# A nanobody at the surface of an antibiotic biosynthesis monooxygenase

The target was an antibiotic biosynthesis monooxygenase from Rhodospirillales.

Target sequence, possibly a single domain: MTGKSMAQGVWQLVRVEVRPDLVEAFLEVQGANAAGSRQEPGCERFQVARARGEEQPGGPAIFYFWEEFRDEAAIDAHRQAPHFQAWKRWLETQPDGAVTRKGIRLEPTGI

Starting nanobody, numbered sequentially along the chain: EVQLVESGGGLVQPGGSLRLSCAASGYTVSRLDIGWYRQAPGKGREFVAAIFKNGNTEYADSVKGRFTISRDNSKNTVYLQMNSLRAEDTAVYYCAAEGDDYTMTTYWGQGTQVTVSS

The predicted pose of the binder on its target:
């Protein structure tokens, strides 16, 4: 039996708040990023979902990305990919506060 | 926390050159992806150039061939050499960094003004 380590894989949970008038553009650029990410050899899962019940009336749309990578090198490769860079460039050229991103890096527990 | 300080902006005639510096502190510059962005009055912020941890670079089409981004690890600083400057290069230039830390935070400098004017 081959051993399984708690350090196997590197996962990320990302939360993005999007000003409502930018949601269509966000979904277009993030759709391309998600599709490209799923084709990366080191990306084992990439899902984008919209929050259910967390959004406030008149407030931002809220999205979550669930990302699973084989290792740190896979994340580095992902960050260099054209589809990721398109998303990053779009994000970083929006008006201040219009789109915000926060993430955490996670380790699978094996459960 | 990463802190970034831009310098080197100023007034220059068309066709002239400037070198911008982005001095980083709080993190080793070789572990950062660092980009330059610019914003002209009344316009949206746009990408100019980037240098990645592995040394690869990218440029906006509008500056390719005229601007060169580089990194000096011993000074913990990224440079933007701007040649053949044009009036449309007039803007506040910002450096921005994202590290390989767990926060996924983009850190921005305060900006440095570049004015290309005869």
């Amino acid at each position: 039996m081959t051993g399984k380590s708690m350090a196997q894989g590197v996962w990320q949970l990302v939360r993005v708040e999007v000003r409502p008038d930018l949601v269509e553009a966000f979904l277009e650029v993030q759709g391309a990023n998600a599709a490209g990410s799923r084709q990366e050899p080191g990306c084992e899962r990439f899902q984008v979902a919209r929050a259910r019940g967390e959004e406030q009336p008149g407030g931002p749309a809220i999205f979550y990305f669930w990302e699973e990578f084989r290792d740190e090198a896979a994340i580095d490769a992902h960050r260099q990919a054209p589809h990721f860079q398109a998303w990053k460039r779009w994000l970083e050229t929006q008006p201040d506060g219009a789109v915000t991103r926060k993430g955490i890096r996670l380790e699978p527990t094996g459960i | 926390e990463v802190q970034l300080v831009e310098s080197g902006g100023g007034l220059v005639q068309p066709g002239g050159s400037l070198r911008l510096s982005c001095a980083a502190s709080g993190y080793t510059v070789s572990r950062l992806d660092i980009g330059w962005y610019r914003q002209a009055p009344g316009k949206g912020r746009e990408f100019v150039a980037a240098i990645f941890k592995n040394g690869n670079t990218e440029y906006a089409d509008s500056v390719k061939g005229r601007f060169t981004i580089s990194r000096d690890n011993s000074k913990n600083t990224v440079y933007l050499q701007m040649n053949s400057l044009r009036a449309e290069d007039t803007a506040v230039y910002y450096c921005a960094a994202e590290g390989d830390d767990y926060t996924m935070t983009t850190y921005w400098g305060q900006g440095t003004q570049v004015t290309v004017s005869s």

All structures and binding outcomes described here were computed rather than measured.

## The target's strands and the CDR2 contacts

The mutation M104H, in CDR3, was predicted to weaken binding. The nanobody's Met104 had rested against Gln12, Val14 and Gly103 in the target's strands, with a backbone hydrogen bond to Arg101. Histidine hydrogen-bonded to Gln12 but kept only the packing on Gly103, suggesting that a polar ring was a poor substitute for nonpolar contact. The starting design remained the template, the best design so far and the parent of the next mutant.

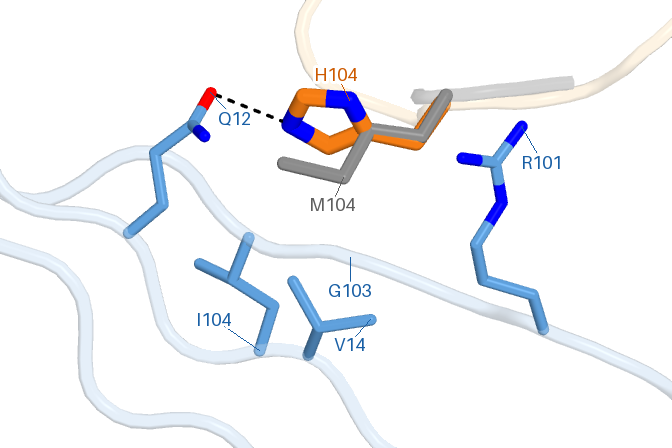
M104H, with the old side chain in gray, the new one in orange, and target residues Gln12, Val14, Arg101, Gly103 and Ile104 in blue. Each close-up shows one of several predicted models, with close polar atoms joined by dashes; the text goes by what most predictions agree on, which may be fewer bonds.

N54L, in CDR2, left predicted affinity about the same. Both asparagine and leucine only grazed the target's Gln80, so the added hydrophobic surface apparently found little to cover. It was not retained.

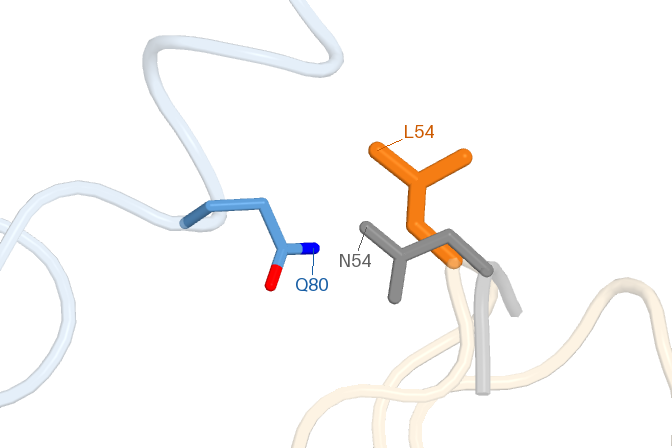
N54L beside the target's Gln80.

Combining D100S and M104F in CDR3 made no appreciable predicted difference, and the template stood. Serine gave up the aspartate's faint contacts with the target's Arg79 and Arg105. Phenylalanine lay across the target's Gln12, Val14, Lys102, Gly103 and Ile104, but lacked the backbone bond to Arg101. A large nonpolar group seemed tolerable here, although the two mutations could have offset each other.

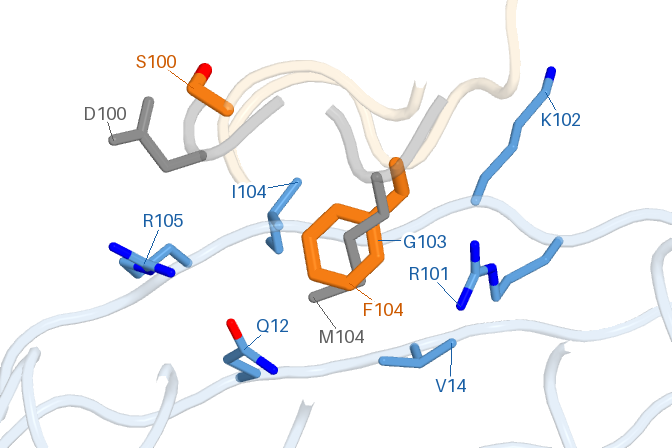
M104F and D100S, with the target's Gln12, Val14 and Arg101 through Arg105.

The CDR2 mutation F52Y gave a predicted loss and was discarded. Like phenylalanine, tyrosine packed against the target's helical residues Gln80 and Gln85, and it added a hydrogen bond to Gln85. These contacts did not explain the loss, though the hydroxyl may have cost more to strip of water than its bond repaid.

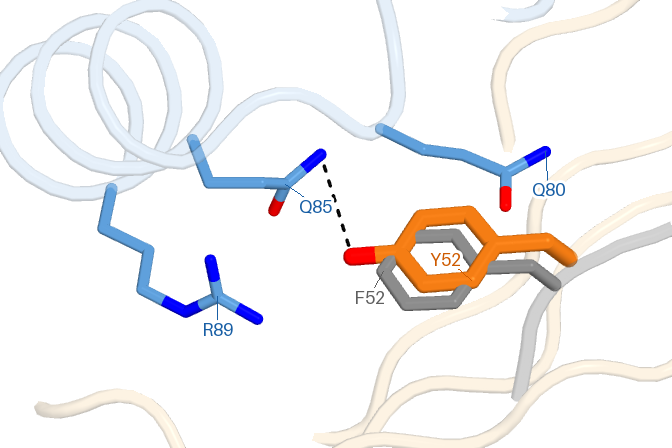
F52Y near the target's Gln80, Gln85 and Arg89.

With M104I, predicted affinity rose. Isoleucine gave up methionine's contacts with Val14 and Arg101, packed on the target's Gln12, Gly103, Ile104 and Arg105, and formed a main-chain hydrogen bond with Gly103. Nearby, the nanobody's Asp100 and Tyr102 made backbone bonds to Arg105, Tyr102 ceased to pack on it, and Thr106 bonded to Arg101. Because β-branched residues favor an extended backbone, isoleucine may have helped CDR3 align with the target strand. This mutant became the template.

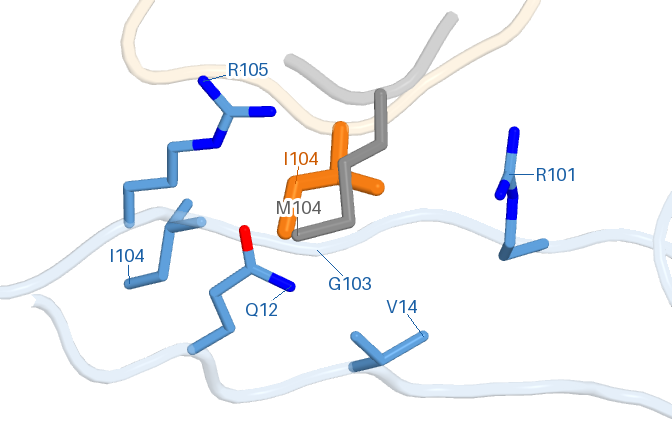
M104I against the target's Gln12, Val14, Arg101, Gly103, Ile104 and Arg105.

## CDR3 between helix and strand

T106S was predicted to impair binding severely and was dropped. Serine preserved the threonine's hydrogen bonds to the target's Glu92 and Arg101 but no longer packed on Glu92, and the nanobody's Ile104 lost contact with Arg105. Threonine's methyl group probably both filled space and steadied this end of CDR3.

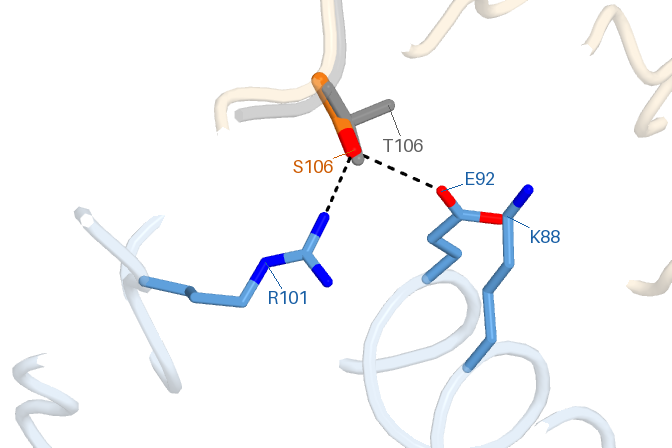
T106S among the target's Lys88, Glu92 and Arg101.

A large predicted loss followed Y102P, which was also set aside. Tyr102 had shared a main-chain hydrogen bond with the target's Arg105, whereas proline bonded to Gly103 and packed on Gln12, Gly103 and Arg105. The nanobody's Ile104 lost its own hold on Gln12 and Gly103, and Glu98 its backbone bond to Arg79. Proline, which has no amide hydrogen, appeared to have shifted the loop along the strand.

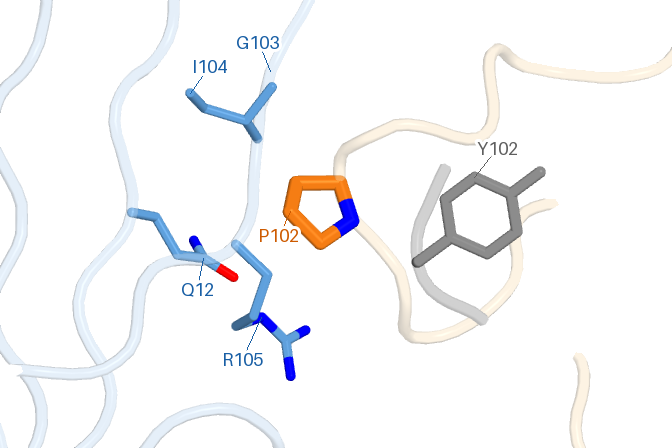
Y102P, with the old binder laid onto the new pose, beside the target's Gln12, Gly103, Ile104 and Arg105.

Predicted affinity fell sharply with G99E, and the template was kept. The backbone of Gly99 had hydrogen-bonded to the target's Arg79, but glutamate made no lasting contact. Although the neighboring Asp100 gained a salt bridge to Arg79, Glu98 lost its backbone bond there and the nanobody's Ile104 lost part of its packing. A long, charged side chain probably disturbed the local shape of CDR3.

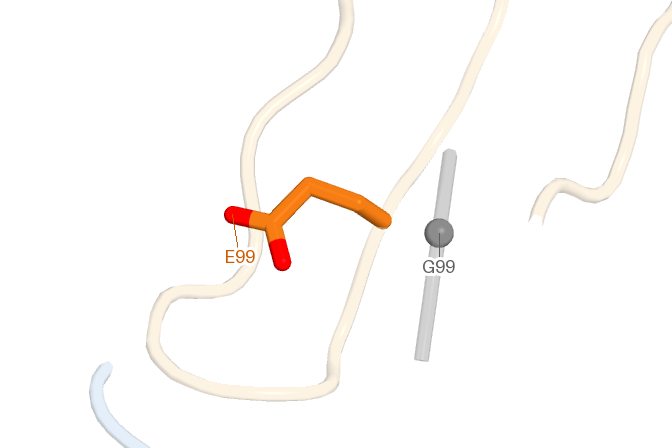
G99E, with no target residue close enough to be drawn.

D100L was predicted to weaken binding and went no further. The aspartate's backbone bond to the target's Arg105 gave way to a glancing contact. The nanobody's Thr103 gained a bond to the backbone of Gly103, but Glu98 and Gly99 both lost their backbone bonds to Arg79. Since serine had seemed tolerable at position 100, leucine's hydrophobic bulk was a likelier cause than the missing charge.

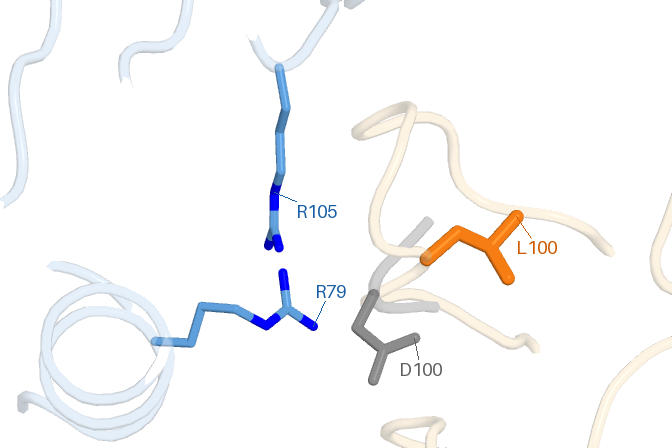
D100L near the target's Arg79 and Arg105.

## The basic helical face and the strand edge

Together, A50D in CDR2 and I104P in CDR3 produced a predicted loss, so neither was kept. Where alanine had scarcely reached the target's Arg89, aspartate formed salt bridges with Lys88 and Arg89. Proline, however, retained only the packing on Gly103 and lost the main-chain bond, while the nanobody's Asp33 lost its salt bridge to Arg79. The damage at the strand may have outweighed the new charge pairs, but the two effects were not separated.

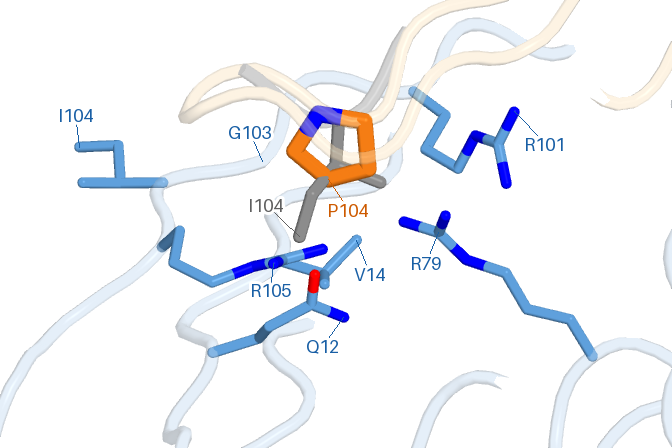
I104P, with the target's Gln12, Val14, Arg79, Arg101, Gly103, Ile104 and Arg105.

For N54H, predicted binding was essentially unchanged. In this template Asn54 hydrogen-bonded to the target's Gln80, whereas histidine bonded to and rested on Asp76. The exchange appeared even, consistent with a permissive position, and asparagine stayed.

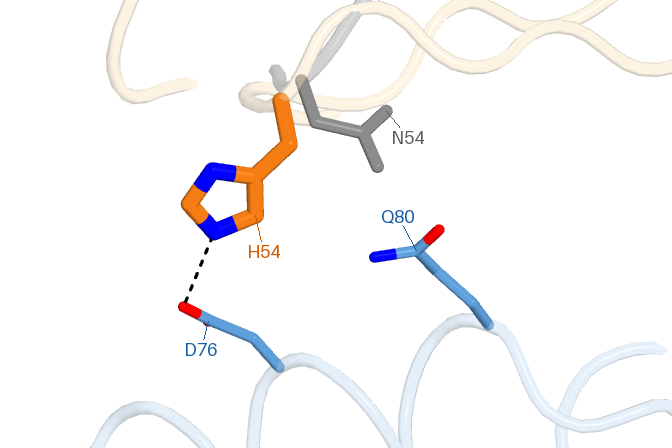
N54H beside the target's Asp76 and Gln80.

The pairing of E58D in CDR2 with I104L was predicted to be roughly neutral and was not adopted. Aspartate maintained the glutamate's salt bridge to the target's Arg89. Leucine still packed on Gln12 and Gly103, but lost the target's Ile104 and Arg105 and traded the main-chain bond with Gly103 for one to Arg101. The bonds from the nanobody's Asp100 to Arg105 and Thr106 to Arg101 also disappeared.

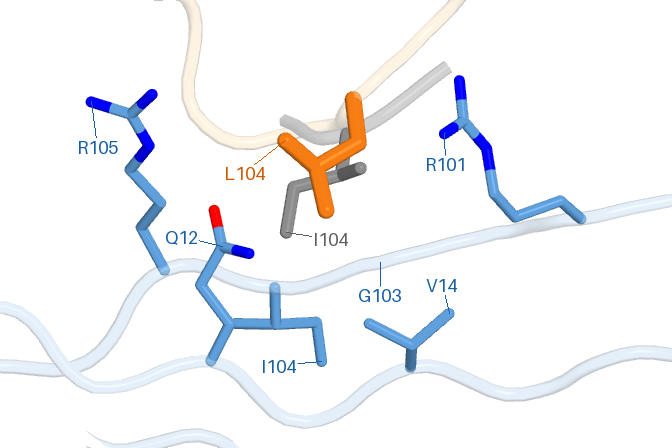
I104L against the target's Gln12, Val14, Arg101, Gly103, Ile104 and Arg105.

On its own, E58D was predicted to strengthen binding. The salt bridge to the target's Arg89 persisted, and the nanobody's Thr106 gained a hydrogen bond to Lys88. The shorter side chain may have made the same charge pair with less loss of flexibility. By inference, leucine at position 104 had cancelled this benefit in the preceding mutant. The E58D mutant became the template, carrying M104I with it.

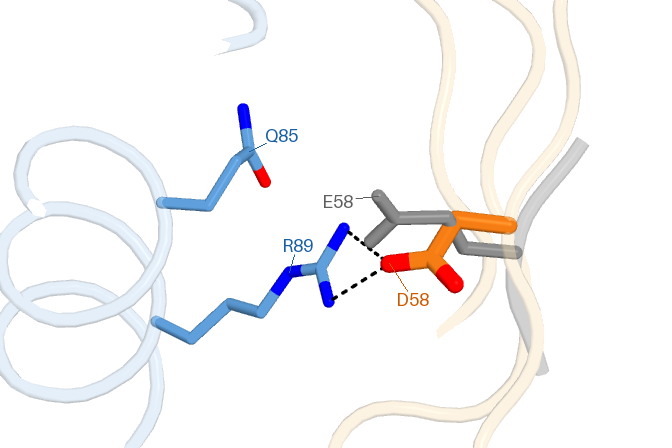
E58D near the target's Gln85 and Arg89.

## The CDR3 backbone and its flanking contacts

G99P brought neither a predicted gain nor a loss, and the template stood. Proline preserved the backbone bond to the target's Arg79, while the nanobody's Ile104 shifted some packing from Arg105 to Arg101. Unlike glutamate, the compact ring seemed compatible with the loop's shape, so glycine's flexibility was apparently dispensable.

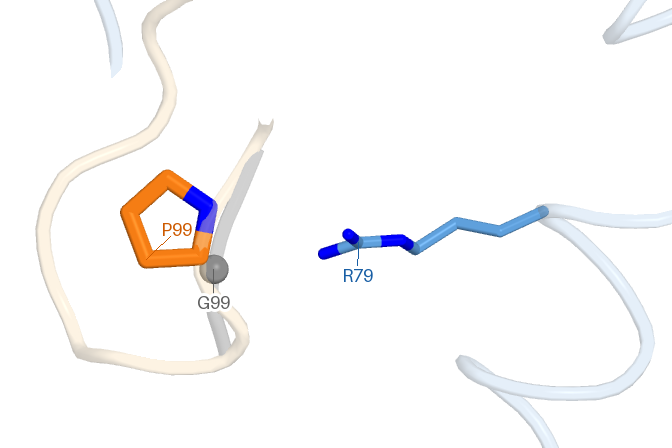
G99P beside the target's Arg79.

The CDR3 double mutant E98I and I104L was predicted to weaken binding greatly and was rejected. Isoleucine at position 98 kept the contacts with the target's Arg79 and packed on Lys88, but could not replace the glutamate's salt bridges to Lys88 and Arg101. Leucine again lost the main-chain bond to Gly103 and some strand packing. Removing an acid from such basic surroundings was probably costly, though leucine may have shared the responsibility.

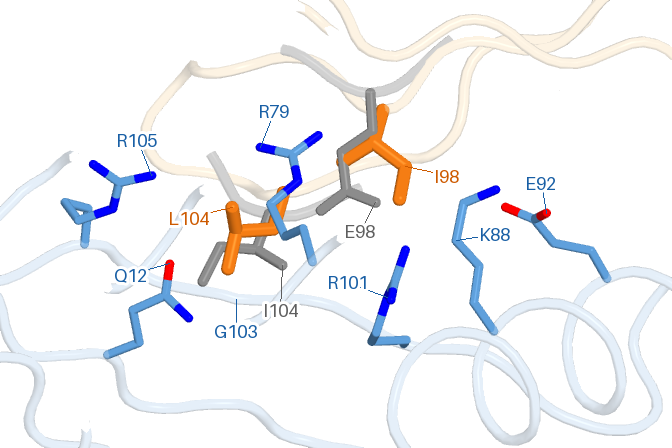
I104L and E98I, with the target's Gln12, Arg79, Lys88, Glu92, Arg101, Gly103 and Arg105.

F52W in CDR2 with T106R in CDR3 gave a large predicted loss, leaving the template in place. Phe52 had packed on the target's Gln80 and Gln85, and Thr106 had hydrogen-bonded to Lys88, Glu92 and Arg101. The mutant could not be placed reliably on the target, so its contacts were unknown. Either larger side chain might have crowded its site, and arginine might also have been repelled by Lys88 and Arg101.

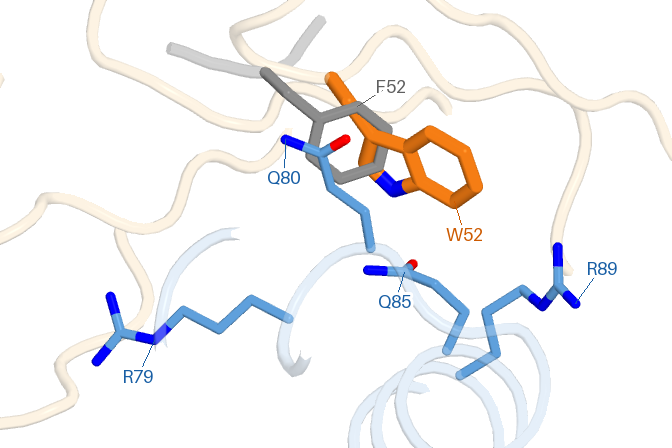
F52W, with the target's Arg79, Gln80, Gln85 and Arg89.

Predicted affinity held about level with D100E and D101T in CDR3, and neither was carried forward. Glutamate lost the aspartate's backbone bond to the target's Arg105 and approached the like-charged Glu72, while position 101 only brushed Arg105 with either residue. The nanobody's Gly99 lost its bond to Arg79, and Asp33 gained packing there. These polar replacements seemed tolerable, at least together.

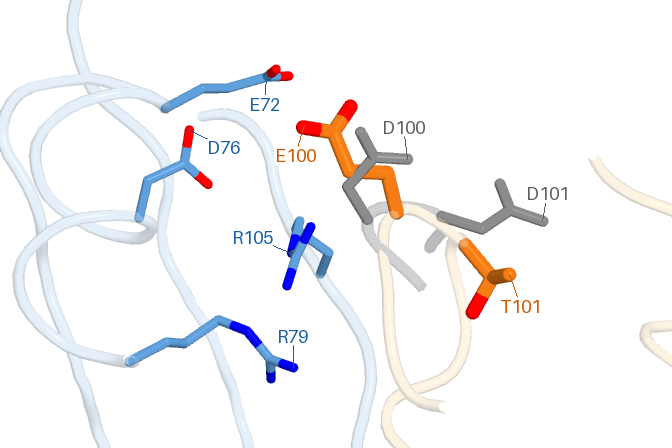
D100E and D101T near the target's Glu72, Asp76, Arg79 and Arg105.

T106P was predicted to impair binding markedly and was discarded. Proline still packed on the target's Glu92 but made none of the hydrogen bonds to Lys88, Glu92 and Arg101, and the nanobody's Tyr102 lost its main-chain bond with Arg105. Serine had kept hydrogen bonds without the packing, and proline did the reverse, suggesting that the site needed both.

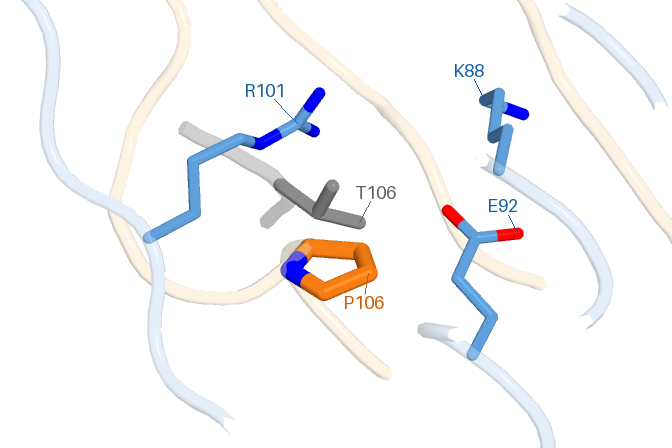
T106P among the target's Lys88, Glu92 and Arg101.

Combining G99P with T103P in CDR3 was predicted to improve binding. Pro99 kept the backbone bond to the target's Arg79, and Pro103, like the threonine before it, made only slight contact with the strand. Around them, the nanobody's Tyr102 packed on the target's Ile104, its own Ile104 reached Val14, and Thr105 bonded to the backbone of Arg101. Tyr102 and Ile104 let go of Arg105, and Thr106 of Lys88. As G99P alone had been neutral, the gain pointed to T103P or to the pair, perhaps through stiffening of the loop in a favorable shape. Both mutations were kept.

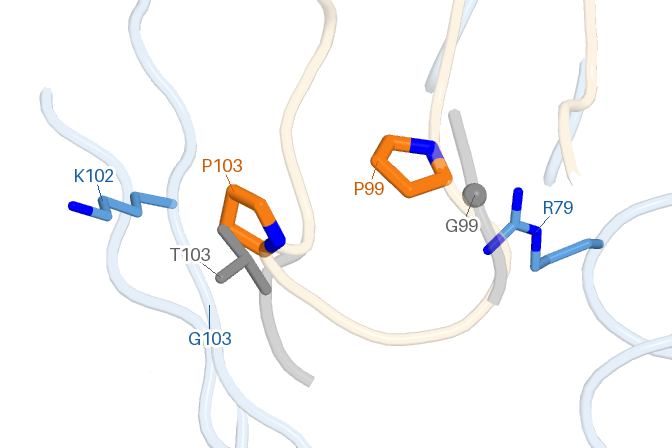
G99P and T103P beside the target's Arg79, Lys102 and Gly103.

## The whole interface

The best design carried E58D, G99P, T103P and M104I. Its predicted binding was far stronger than that of the starting nanobody, and its interface was modelled with confidence.

Final sequence: EVQLVESGGGLVQPGGSLRLSCAASGYTVSRLDIGWYRQAPGKGREFVAAIFKNGNTDYADSVKGRFTISRDNSKNTVYLQMNSLRAEDTAVYYCAAEPDDYPITTYWGQGTQVTVSS

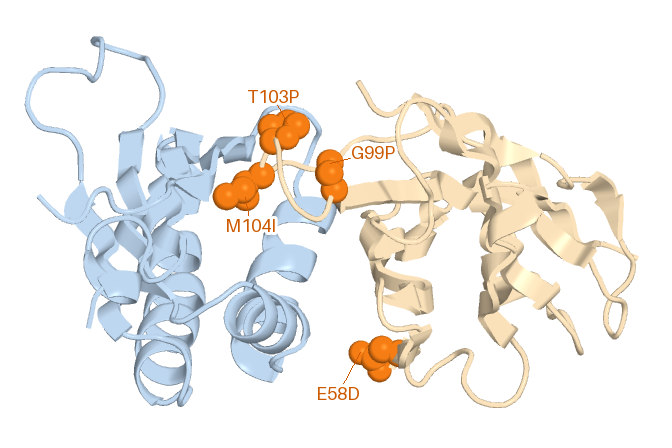
The final complex, with the target in pale blue, the nanobody in pale orange, and side chains that differ from the start as orange spheres.

On the target's helices, the predictions favored acidic partners for basic residues: Asp33 for Arg79, Asp58 rather than glutamate for Arg89, and Glu98 for Arg79, Lys88 and the strand residue Arg101. They preferred phenylalanine to tyrosine at position 52, against Gln80 and Gln85, and threonine at 106, where it both bonded to and packed on Glu92. The nanobody's Lys53 and Arg45 paired with Asp76 and Asp96, and its framework residues Tyr37, Phe47 and Trp108 covered Arg89, Glu92 and Thr93, although none of these was varied.

At the strands, the predictions favored isoleucine at nanobody position 104, combining nonpolar packing near Gln12 and Val14 with a main-chain bond to Gly103. Proline suited positions 99 and 103 together, while position 54 was permissive. The changes to avoid were proline at 102 or 106, serine at 106, histidine at 104, glutamate at 99, leucine at 100 and, less certainly, leucine or proline at 104 and removal of the charge at 98. A new hydrogen bond or salt bridge did not ensure a predicted gain, especially when CDR3 lost its existing fit against the target.